# Mutating an antibody Fv against a Bacillaceae DUF2922 protein

The target was a DUF2922 domain-containing protein from Bacillaceae: MTKRLELIFENEMGGNVTLTLDNPVYPANPVVISSAMDSIVAQNVFTSTGGEIKAKKAARIVDRTVEVIDI

The starting Fv, with heavy (HC) and light (LC) chains each numbered sequentially: VH: EVQLVQSGAEVKKPGASVKVSCKASGYTGPLVWFHWVRQAPGQGLEWIGYILTYLGIITYARKFQGRVTMTADTSTSTVYMELSSLRSEDTAVYYCARVGDEGPEPEYYWGQGTLVTVSS VL: DVQVTQSPSSLSASVGDRVTITCRSSQSLLSSKGKNLLSWYLHKPGKAPQLLIYEASNRASGVPDRFSGSGSGTDFTLTISSLQPEDFATYYCQQTKYTPYTFGQGTKVEIK

The predicted pose of the binder on its target:
């Protein structure tokens, strides 16, 4: 199974900016993730086409499974 | 009290790679930003990039994109910077720095620096 | 890339002098959070850089009161109110609004 962590932010123009991370620490610690997202916003770590990152919005784990059907 | 100890000086030929280590001692917490900065002889400070070790978030200055790789080993509290395809212009002292655990201070703790010399 | 330019490139001063160093950015360093993302560092040969000022005007922990920072937007100033023997060094400003986080070219403060 492959897990991905999606960190969703809002930029200055109100658009979503998603930072996707492969093989995250699991189980996810929501307090630590929330603090990391706050730090990303405060440190102005990156910008988007819609401006600076203004706020954290959501975080989620996306887990993909593949079942091979024997044909 | 956090201290950063870097690996020793290195002499390399053009075209080689160098990997500099930076070991953090003391409690650093899960939100640990590490920056790499260099100073070539007679030049000012130059920012190379950063890594947020908990999340594995990495950004490189465009000048170094494609030649630099930053990694971390959380089990040993060590971060690494590898610079490939070395040129004489890469001769510099390389510093690691981390943000303090509390408060908004950028690059509060610095390593002692690692001299990398690139010569034929 | 955002350029930051310091002035002067060097200066000579005596202990007790007031020293002023300026930093000008090619773009505004005022963030959407109302913070000016400009830091000042002190750097001596053979030593690691030392953070003096962050967010334009906040003194880092352990930094003496004689160091102060001011300015907003594109124009910033580091002031040393009464220069001490340990203050002879090269000073750098750094912008942290846009990657790459560029440094100024440095200002060398030498003893007269």
């Amino acid at each position: 199974m492959t897990k991905r962590l999606e960190l969703i932010f809002e930029n200055e123009m109100g658009g979503n900016v998603t930072l996707t991370l492969d093989n995250p620490v699991y189980p996810a610690n929501p307090v630590v993730i929330s603090s990391a997202m706050d730090s990303i916003v405060a440190q102005n770590v990156f910008t988007s086409t819609g401006g600076e990152i203004k706020a954290k919005k959501a975080a989620r784990i996306v887990d993909r499974t593949v079942e091979v059907i024997d044909i | 009290e956090v201290q950063l100890v870097q690996s020793g000086a290195e002499v390399k030929k053009p075209g080689a790679s160098v990997k500099v280590s930076c070991k953090a001692s003391g409690y650093t917490g899960p939100l640990v930003w590490f920056h790499w900065v260099r100073q070539a002889p007679g030049q000012g400070l130059e920012w190379i990039g950063y890594i947020l070790t908990y999340l594995g978030i990495i950004t490189y200055a465009r000048k170094f994109q494609g030649r630099v790789t930053m990694t971390a080993d959380t089990s040993t509290s060590t971060v690494y910077m590898e610079l490939s395809s070395l040129r004489s212009e890469d001769t510099a002292v390389y510093y690691c720095a981390r943000v303090g655990d509390e408060g908004p201070e950028p690059e509060y703790y610095w390593g002692q620096g690692t001299l990398v010399t690139v010569s034929s | 890339d955002v350029q930051v330019t310091q002035s002067p490139s060097s200066l000579s001063a005596s202990v007790g002098d007031r020293v002023t160093i300026t930093c000008r950015s090619s773009q505004s360093l005022l963030s959407s959070k109302g913070k000016n993302l400009l830091s000042w560092y002190l750097h001596k040969p053979g030593k690691a850089p030392q953070l003096l000022i962050y967010e334009a005007s906040n003194r880092a922990s352990g930094v003496p009161d004689r160091f102060s920072g001011s300015g907003s937007g594109t124009d910033f100033t580091l002031t040393i109110s009464s220069l001490q023997p340990e203050d002879f060094a090269t000073y750098y400003c750094q912008q942290t609004k846009y990657t790459p986080y560029t440094f100024g070219q440095g200002t060398k403060v030498e003893i007269k």

Every structure and outcome here is a computed prediction, untested by experiment.

Mutant 1 carried HC F34->Y in CDR-H1, where the phenylalanine had no stable contact with the target. Engineered into the starting design, the mutation was predicted to preserve binding, and it was set aside. The tyrosine made no lasting contact either, which probably explains the tie, although HC L31 picked up target V32.

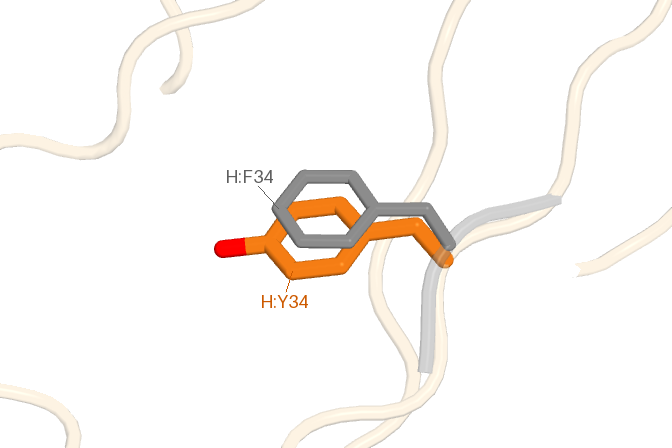
HC F34->Y, with the old side chain gray and the new one orange; target residues, blue in close-ups, are too distant to appear here. Throughout, dashed lines are the polar contacts of just the one model drawn; the text goes by what most predictions agree on, which may be fewer bonds.

Mutant 2 made LC K97->R in CDR-L3. The lysine formed a salt bridge with target E52 and a backbone hydrogen bond to target N44. For this swap, the model expected binding to hold, so lysine stayed. Arginine kept both interactions and also leaned against E52, suggesting that either positive side chain could do the same job.

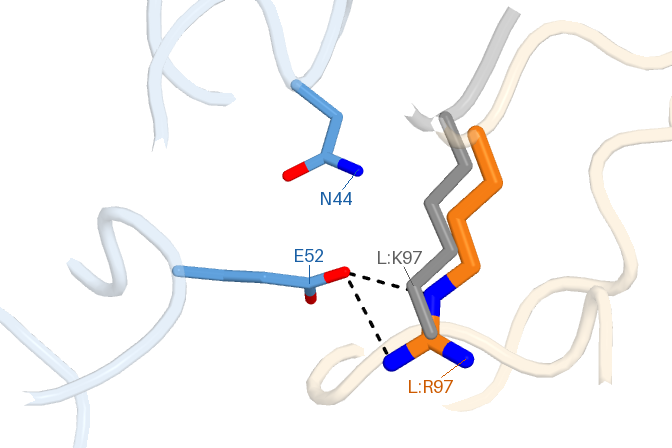
LC K97->R beside target N44 and E52.

Mutant 3 introduced HC P104->K at a CDR-H3 proline that made no consistent target contact. With the lysine in place, the modelled binder became neither tighter nor weaker, and the mutation was dropped. The new charge found no partner on the target.

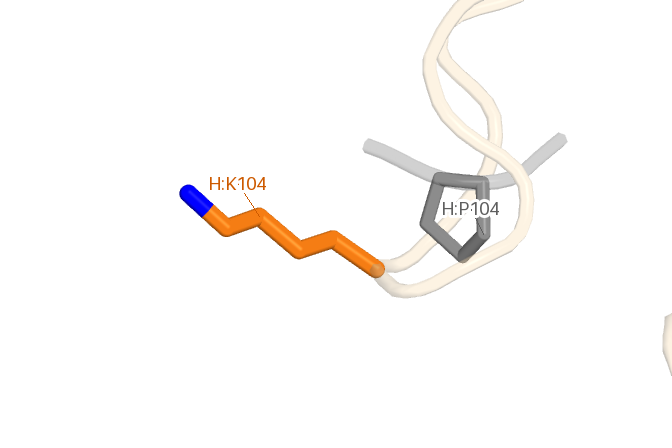
HC P104->K, with no target residue near enough to show.

Mutant 4 tried HC L55->F in CDR-H2, where leucine rested against target L21 and A36. This variant was no different from the starting design in predicted binding and was not kept. The ring also reached target L5, L7 and I40, but HC I57 lost its contact with L21, so the gain and loss may have cancelled.

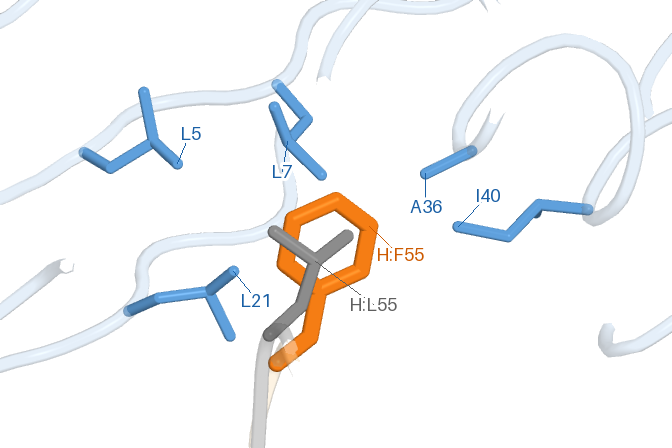
HC L55->F among target L5, L7, L21, A36 and I40.

Mutant 5 carried HC I57->M, also in CDR-H2. The isoleucine sat against L19 and L21 on a target strand and I40 on a target helix. Built into the starting design, the mutation tightened predicted binding, making this the best design so far. Methionine kept those contacts and added target V45, perhaps because its longer, unbranched side chain adapted better to the hydrophobic patch.

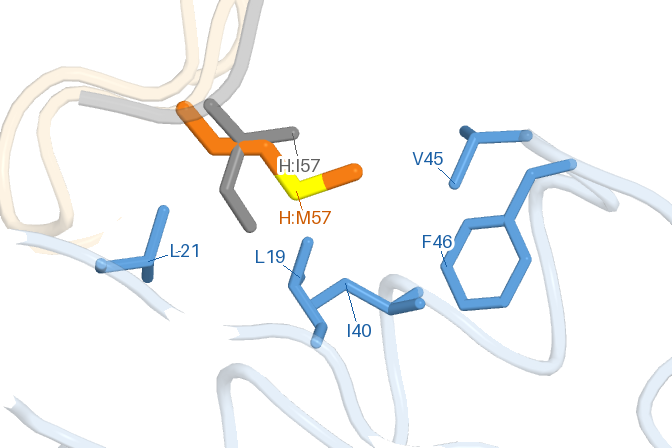
HC I57->M with target L19, L21, I40, V45 and F46.

Mutant 6 made LC T99->G in CDR-L3, where threonine only grazed target V45. Here the model expected binding to fall, and threonine was retained. The mutant could not be placed reliably on the target, so its contacts are unknown. Glycine may have left the loop too flexible, but that is a guess.

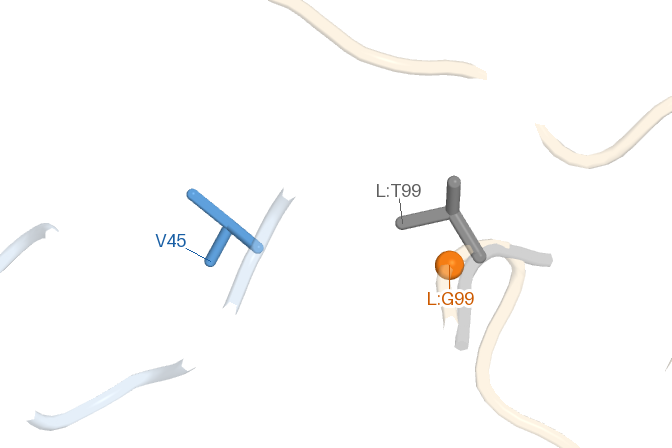
LC T99->G near target V45.

Mutant 7 introduced HC D101->Y at a CDR-H3 aspartate that brushed target S39. Once tyrosine went in, the Fv became a weaker binder in the prediction, and the mutation was discarded. Yet the ring lay against target S39 and Q43 and hydrogen-bonded to Q43. Those added contacts do not explain the loss, though fitting in so much bulk may have carried a cost.

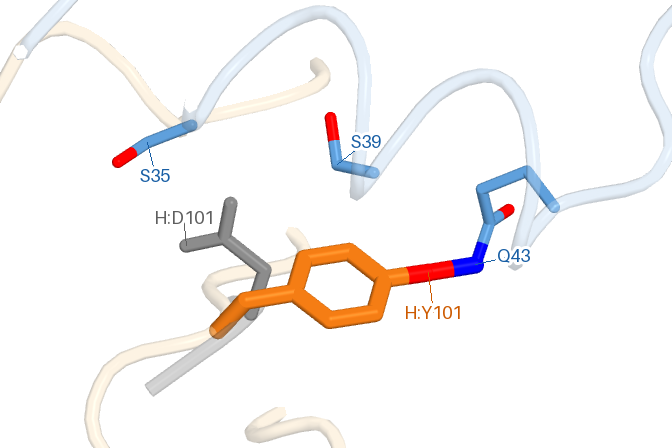
HC D101->Y alongside target S35, S39 and Q43.

Mutant 8 tried LC K97->V, replacing the lysine that paired with target E52 and bonded through its backbone to target N44. The variant matched the best design so far in computed binding, and lysine remained. Valine kept the backbone bond and gave up the salt bridge. Together with the arginine result, this suggested that the charge contributed little.

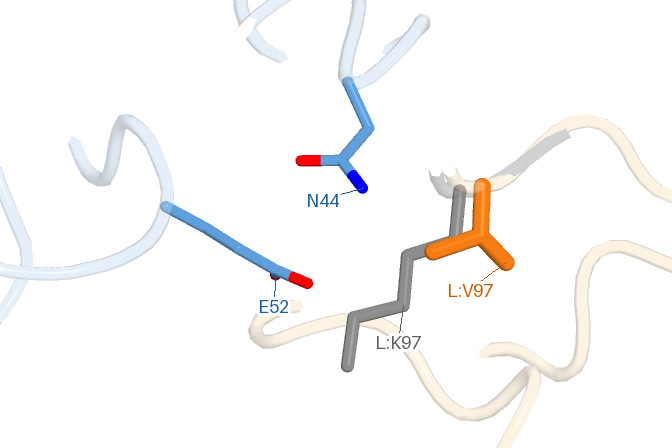
LC K97->V beside target N44 and E52.

Mutant 9 carried LC L37->F in CDR-L1, where leucine touched target N44. Added to the best design so far, the mutation was predicted to tighten binding and was carried forward. Phenylalanine covered both Q43 and N44, at the end of the target helix, and its broad, flat face may have suited those amides. Elsewhere, LC S32 traded packing against target E12 for a hydrogen bond, HC W33 stopped packing against target S39, and LC K97 lost its backbone bond to N44.

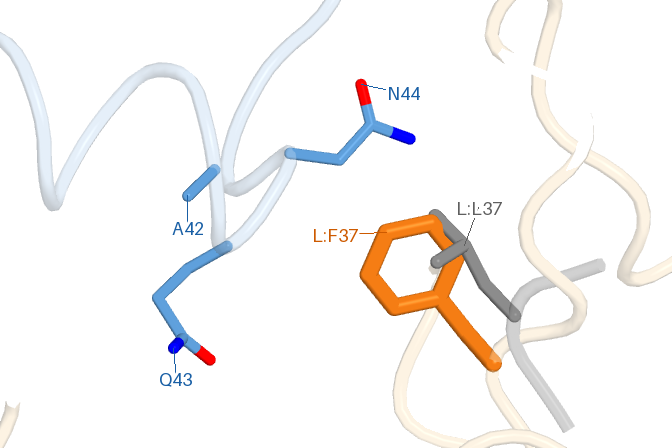
LC L37->F with target A42, Q43 and N44.

Mutant 10 made HC V99->Y at a CDR-H3 valine with no persistent target contact. The model expected binding to stay level, and the best design so far was unchanged. Even the much larger tyrosine did not engage the target, the likely reason it made no difference.

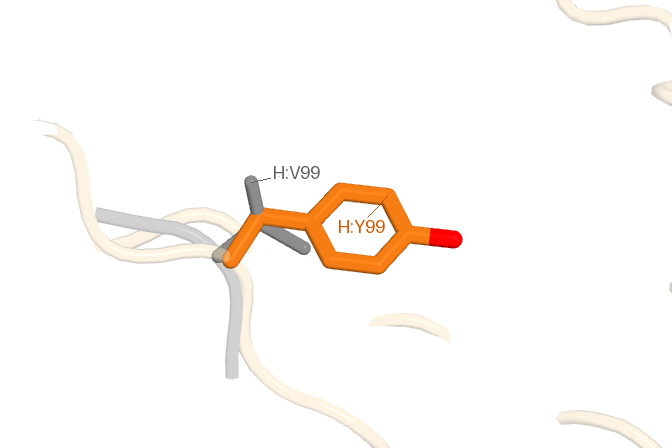
HC V99->Y, with no target residue close enough to draw.

Mutant 11 combined HC F34->Y, HC M57->L and HC V99->Y. Of the old residues, only the methionine had regular target contacts, by now L19 and I40. With all three introduced, the Fv became a tighter binder in the model, and all were kept. HC L57 touched the same residues, HC Y34 stayed off the target, and HC Y99 skimmed target Q43. Each tyrosine had been neutral alone, but leucine was never tested separately, so the gain could belong to it or to the combination.

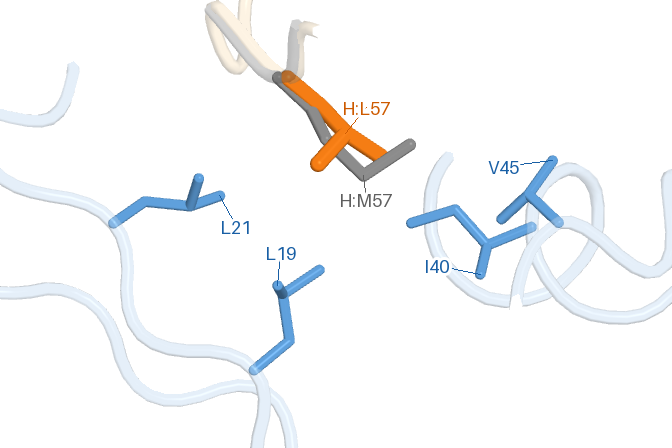
HC M57->L with target L19, L21, I40 and V45.

Mutant 12 tried HC V32->A in CDR-H1, at a valine with no stable hold on the target. The variant was a stronger predicted binder than the best design so far and replaced it. Alanine made no lasting contact either, so the contacts offer no explanation. A smaller side chain might have let its neighbours, HC L31 and W33, settle better against the target.

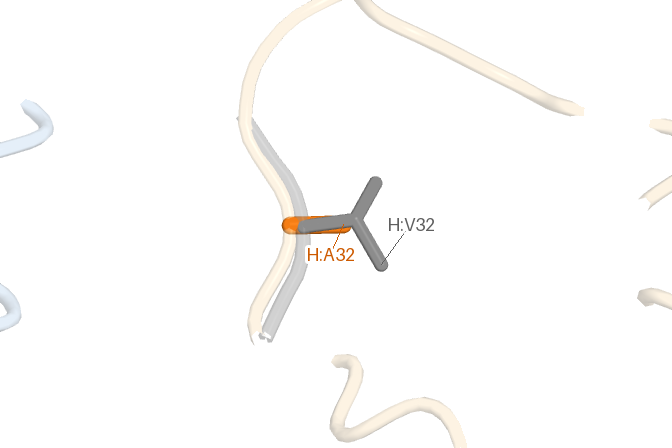
HC V32->A, with no target residue in range.

Mutant 13 combined HC L57->I, LC K35->R and LC Y98->F. The leucine lay against target L19, L21 and I40, while the CDR-L1 lysine just reached target A42 and the CDR-L3 tyrosine grazed target T47. Engineered in together, the mutations loosened predicted binding, and none was kept. Isoleucine retained the leucine's partners, arginine hydrogen-bonded to the A42 backbone, and phenylalanine had no regular contact. HC Y54 also lost target I33, and LC F37 lost target Q43. Those losses may have mattered, but no single mutation can be blamed.

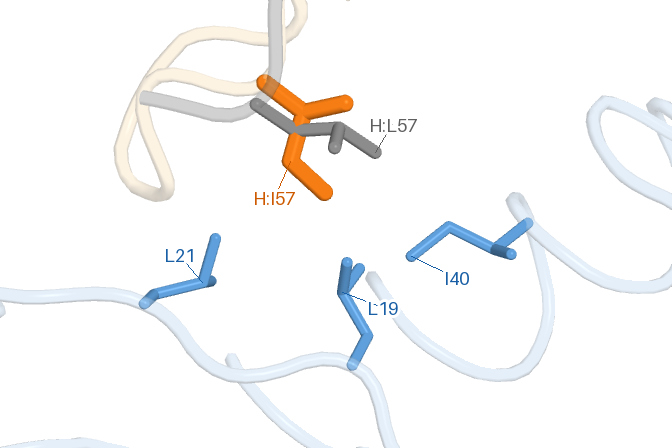
HC L57->I with target L19, L21 and I40.

Mutant 14 made HC D101->S, at an aspartate that by this stage had no consistent target contact. For serine, the model expected binding to hold, and aspartate stayed. Serine did not engage the target either. Given the earlier tyrosine result, size seemed to matter more here than charge.

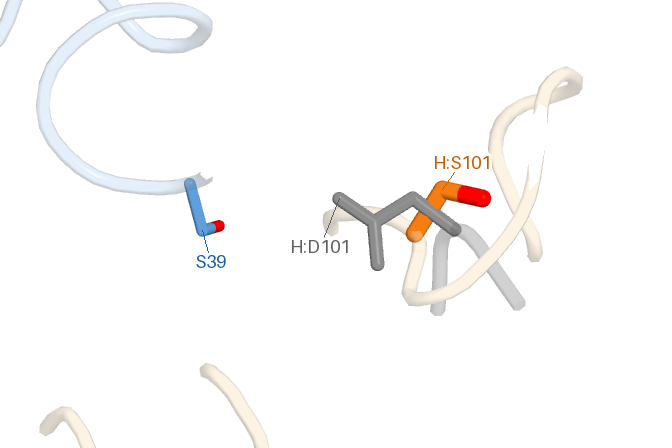
HC D101->S near target S39.

Mutant 15 introduced HC L52->I in CDR-H2, where leucine pressed against target I40. Once the swap was made, the Fv became a weaker predicted binder, so leucine was retained. Isoleucine scarcely reached I40. Although HC L55 gained target L7, HC Y50 lost target V45, HC Y54 lost target I33 and HC L57 lost I40. Moving the side chain's branch closer to the backbone probably disturbed the fit of the whole loop.

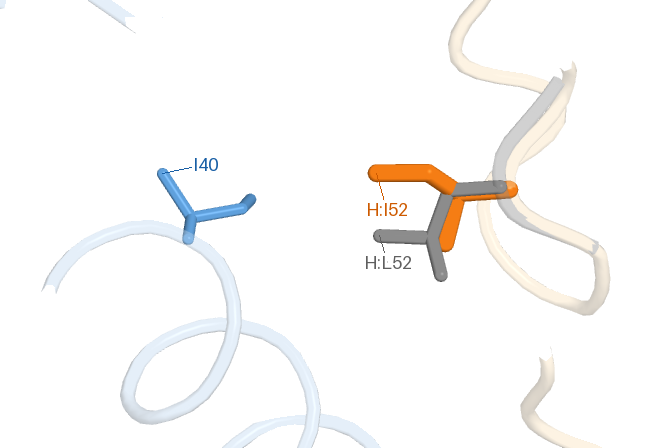
HC L52->I beside target I40.

Mutant 16 tried LC S31->K in CDR-L1, where serine lightly touched target E52. This variant was computed to bind more weakly than the best design so far and was dropped. Lysine lay against target N44 and E52 without forming a salt bridge, and HC D101 gained a hydrogen bond to target S39. However, LC K33 lost its packing and hydrogen bond with target K54, and LC F37 lost target Q43. The long side chain may have displaced its own loop.

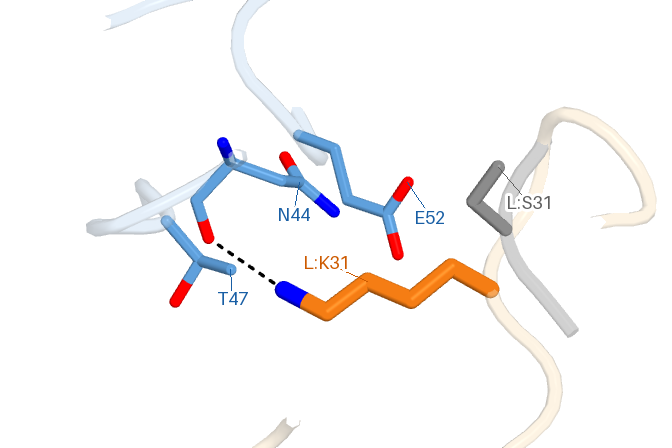
LC S31->K with target N44, T47 and E52.

Mutant 17 carried LC T96->D in CDR-L3, at a threonine in glancing contact with target Q43. Placed in the best design so far, the mutation preserved modelled binding and was not adopted. Aspartate touched Q43 just as faintly, probably too little for its charge to count.

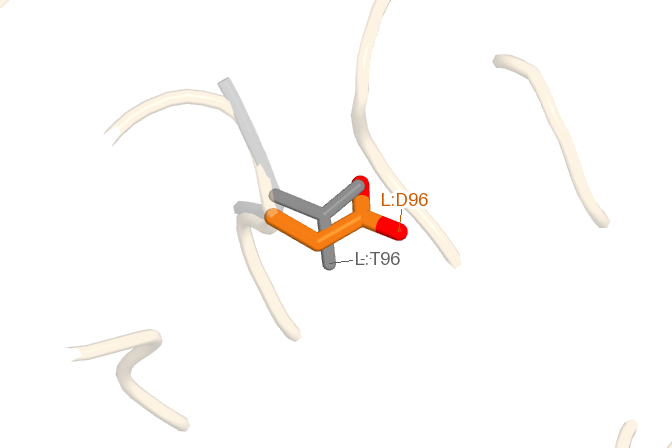
LC T96->D, with no target residue near enough to show.

Mutant 18 made HC G56->L in CDR-H2, where glycine brushed target L21. The model expected binding to hold, and glycine stayed. Leucine found no regular contact, so its hydrophobic bulk apparently went unused. HC Y54 lost target I33 at no evident cost.

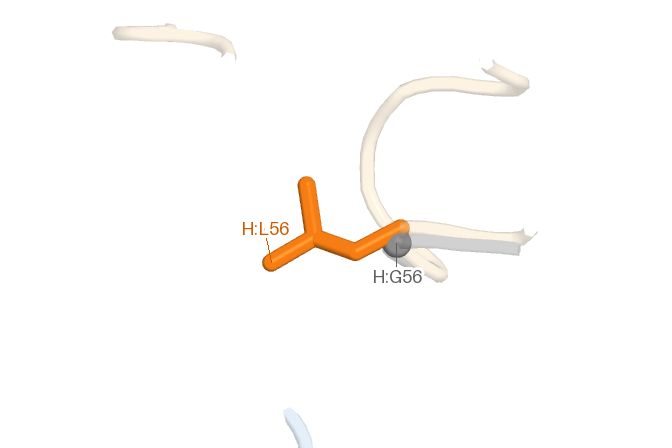
HC G56->L, with no target residue close enough to draw.

The best design overall was mutant 12, carrying HC V32->A, F34->Y, I57->L and V99->Y along with LC L37->F. It was predicted to bind far better than the start, with a confidently modelled interface. Its sequence: VH: EVQLVQSGAEVKKPGASVKVSCKASGYTGPLAWYHWVRQAPGQGLEWIGYILTYLGLITYARKFQGRVTMTADTSTSTVYMELSSLRSEDTAVYYCARYGDEGPEPEYYWGQGTLVTVSS VL: DVQVTQSPSSLSASVGDRVTITCRSSQSLLSSKGKNFLSWYLHKPGKAPQLLIYEASNRASGVPDRFSGSGSGTDFTLTISSLQPEDFATYYCQQTKYTPYTFGQGTKVEIK

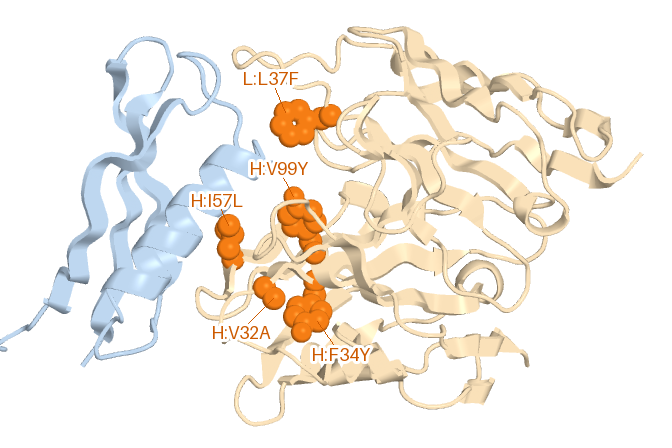
The final complex, with the target pale blue, the binder pale orange and side chains that differ from the start as orange spheres.

The predictions favored a binder that covers the target's hydrophobic patch of L19, L21, A36 and I40 with well-fitted nonpolar side chains, here leucines at HC 52, 55 and 57. Position 55 also accepted phenylalanine, and 57 preferred methionine to isoleucine, with leucine supported only in combination. Around them, HC P30, L31, W33 and Y54 lined the target helix, W33 hydrogen-bonded to target S39, and HC Y50 met target V45, though none of these was varied.

On the light chain, the model favored an aromatic ring at LC 37 against target Q43 and N44. In the best design, LC S32 hydrogen-bonded to target E12 and E52, and LC K33 to the backbone of target K54, while the salt bridge from LC K97 appeared dispensable. Small residues suited HC 32, HC 101 and LC 31. The choices to avoid were isoleucine at HC 52, glycine at LC 99, tyrosine at HC 101 and lysine at LC 31. Those last two each made new contacts of their own and still weakened predicted binding.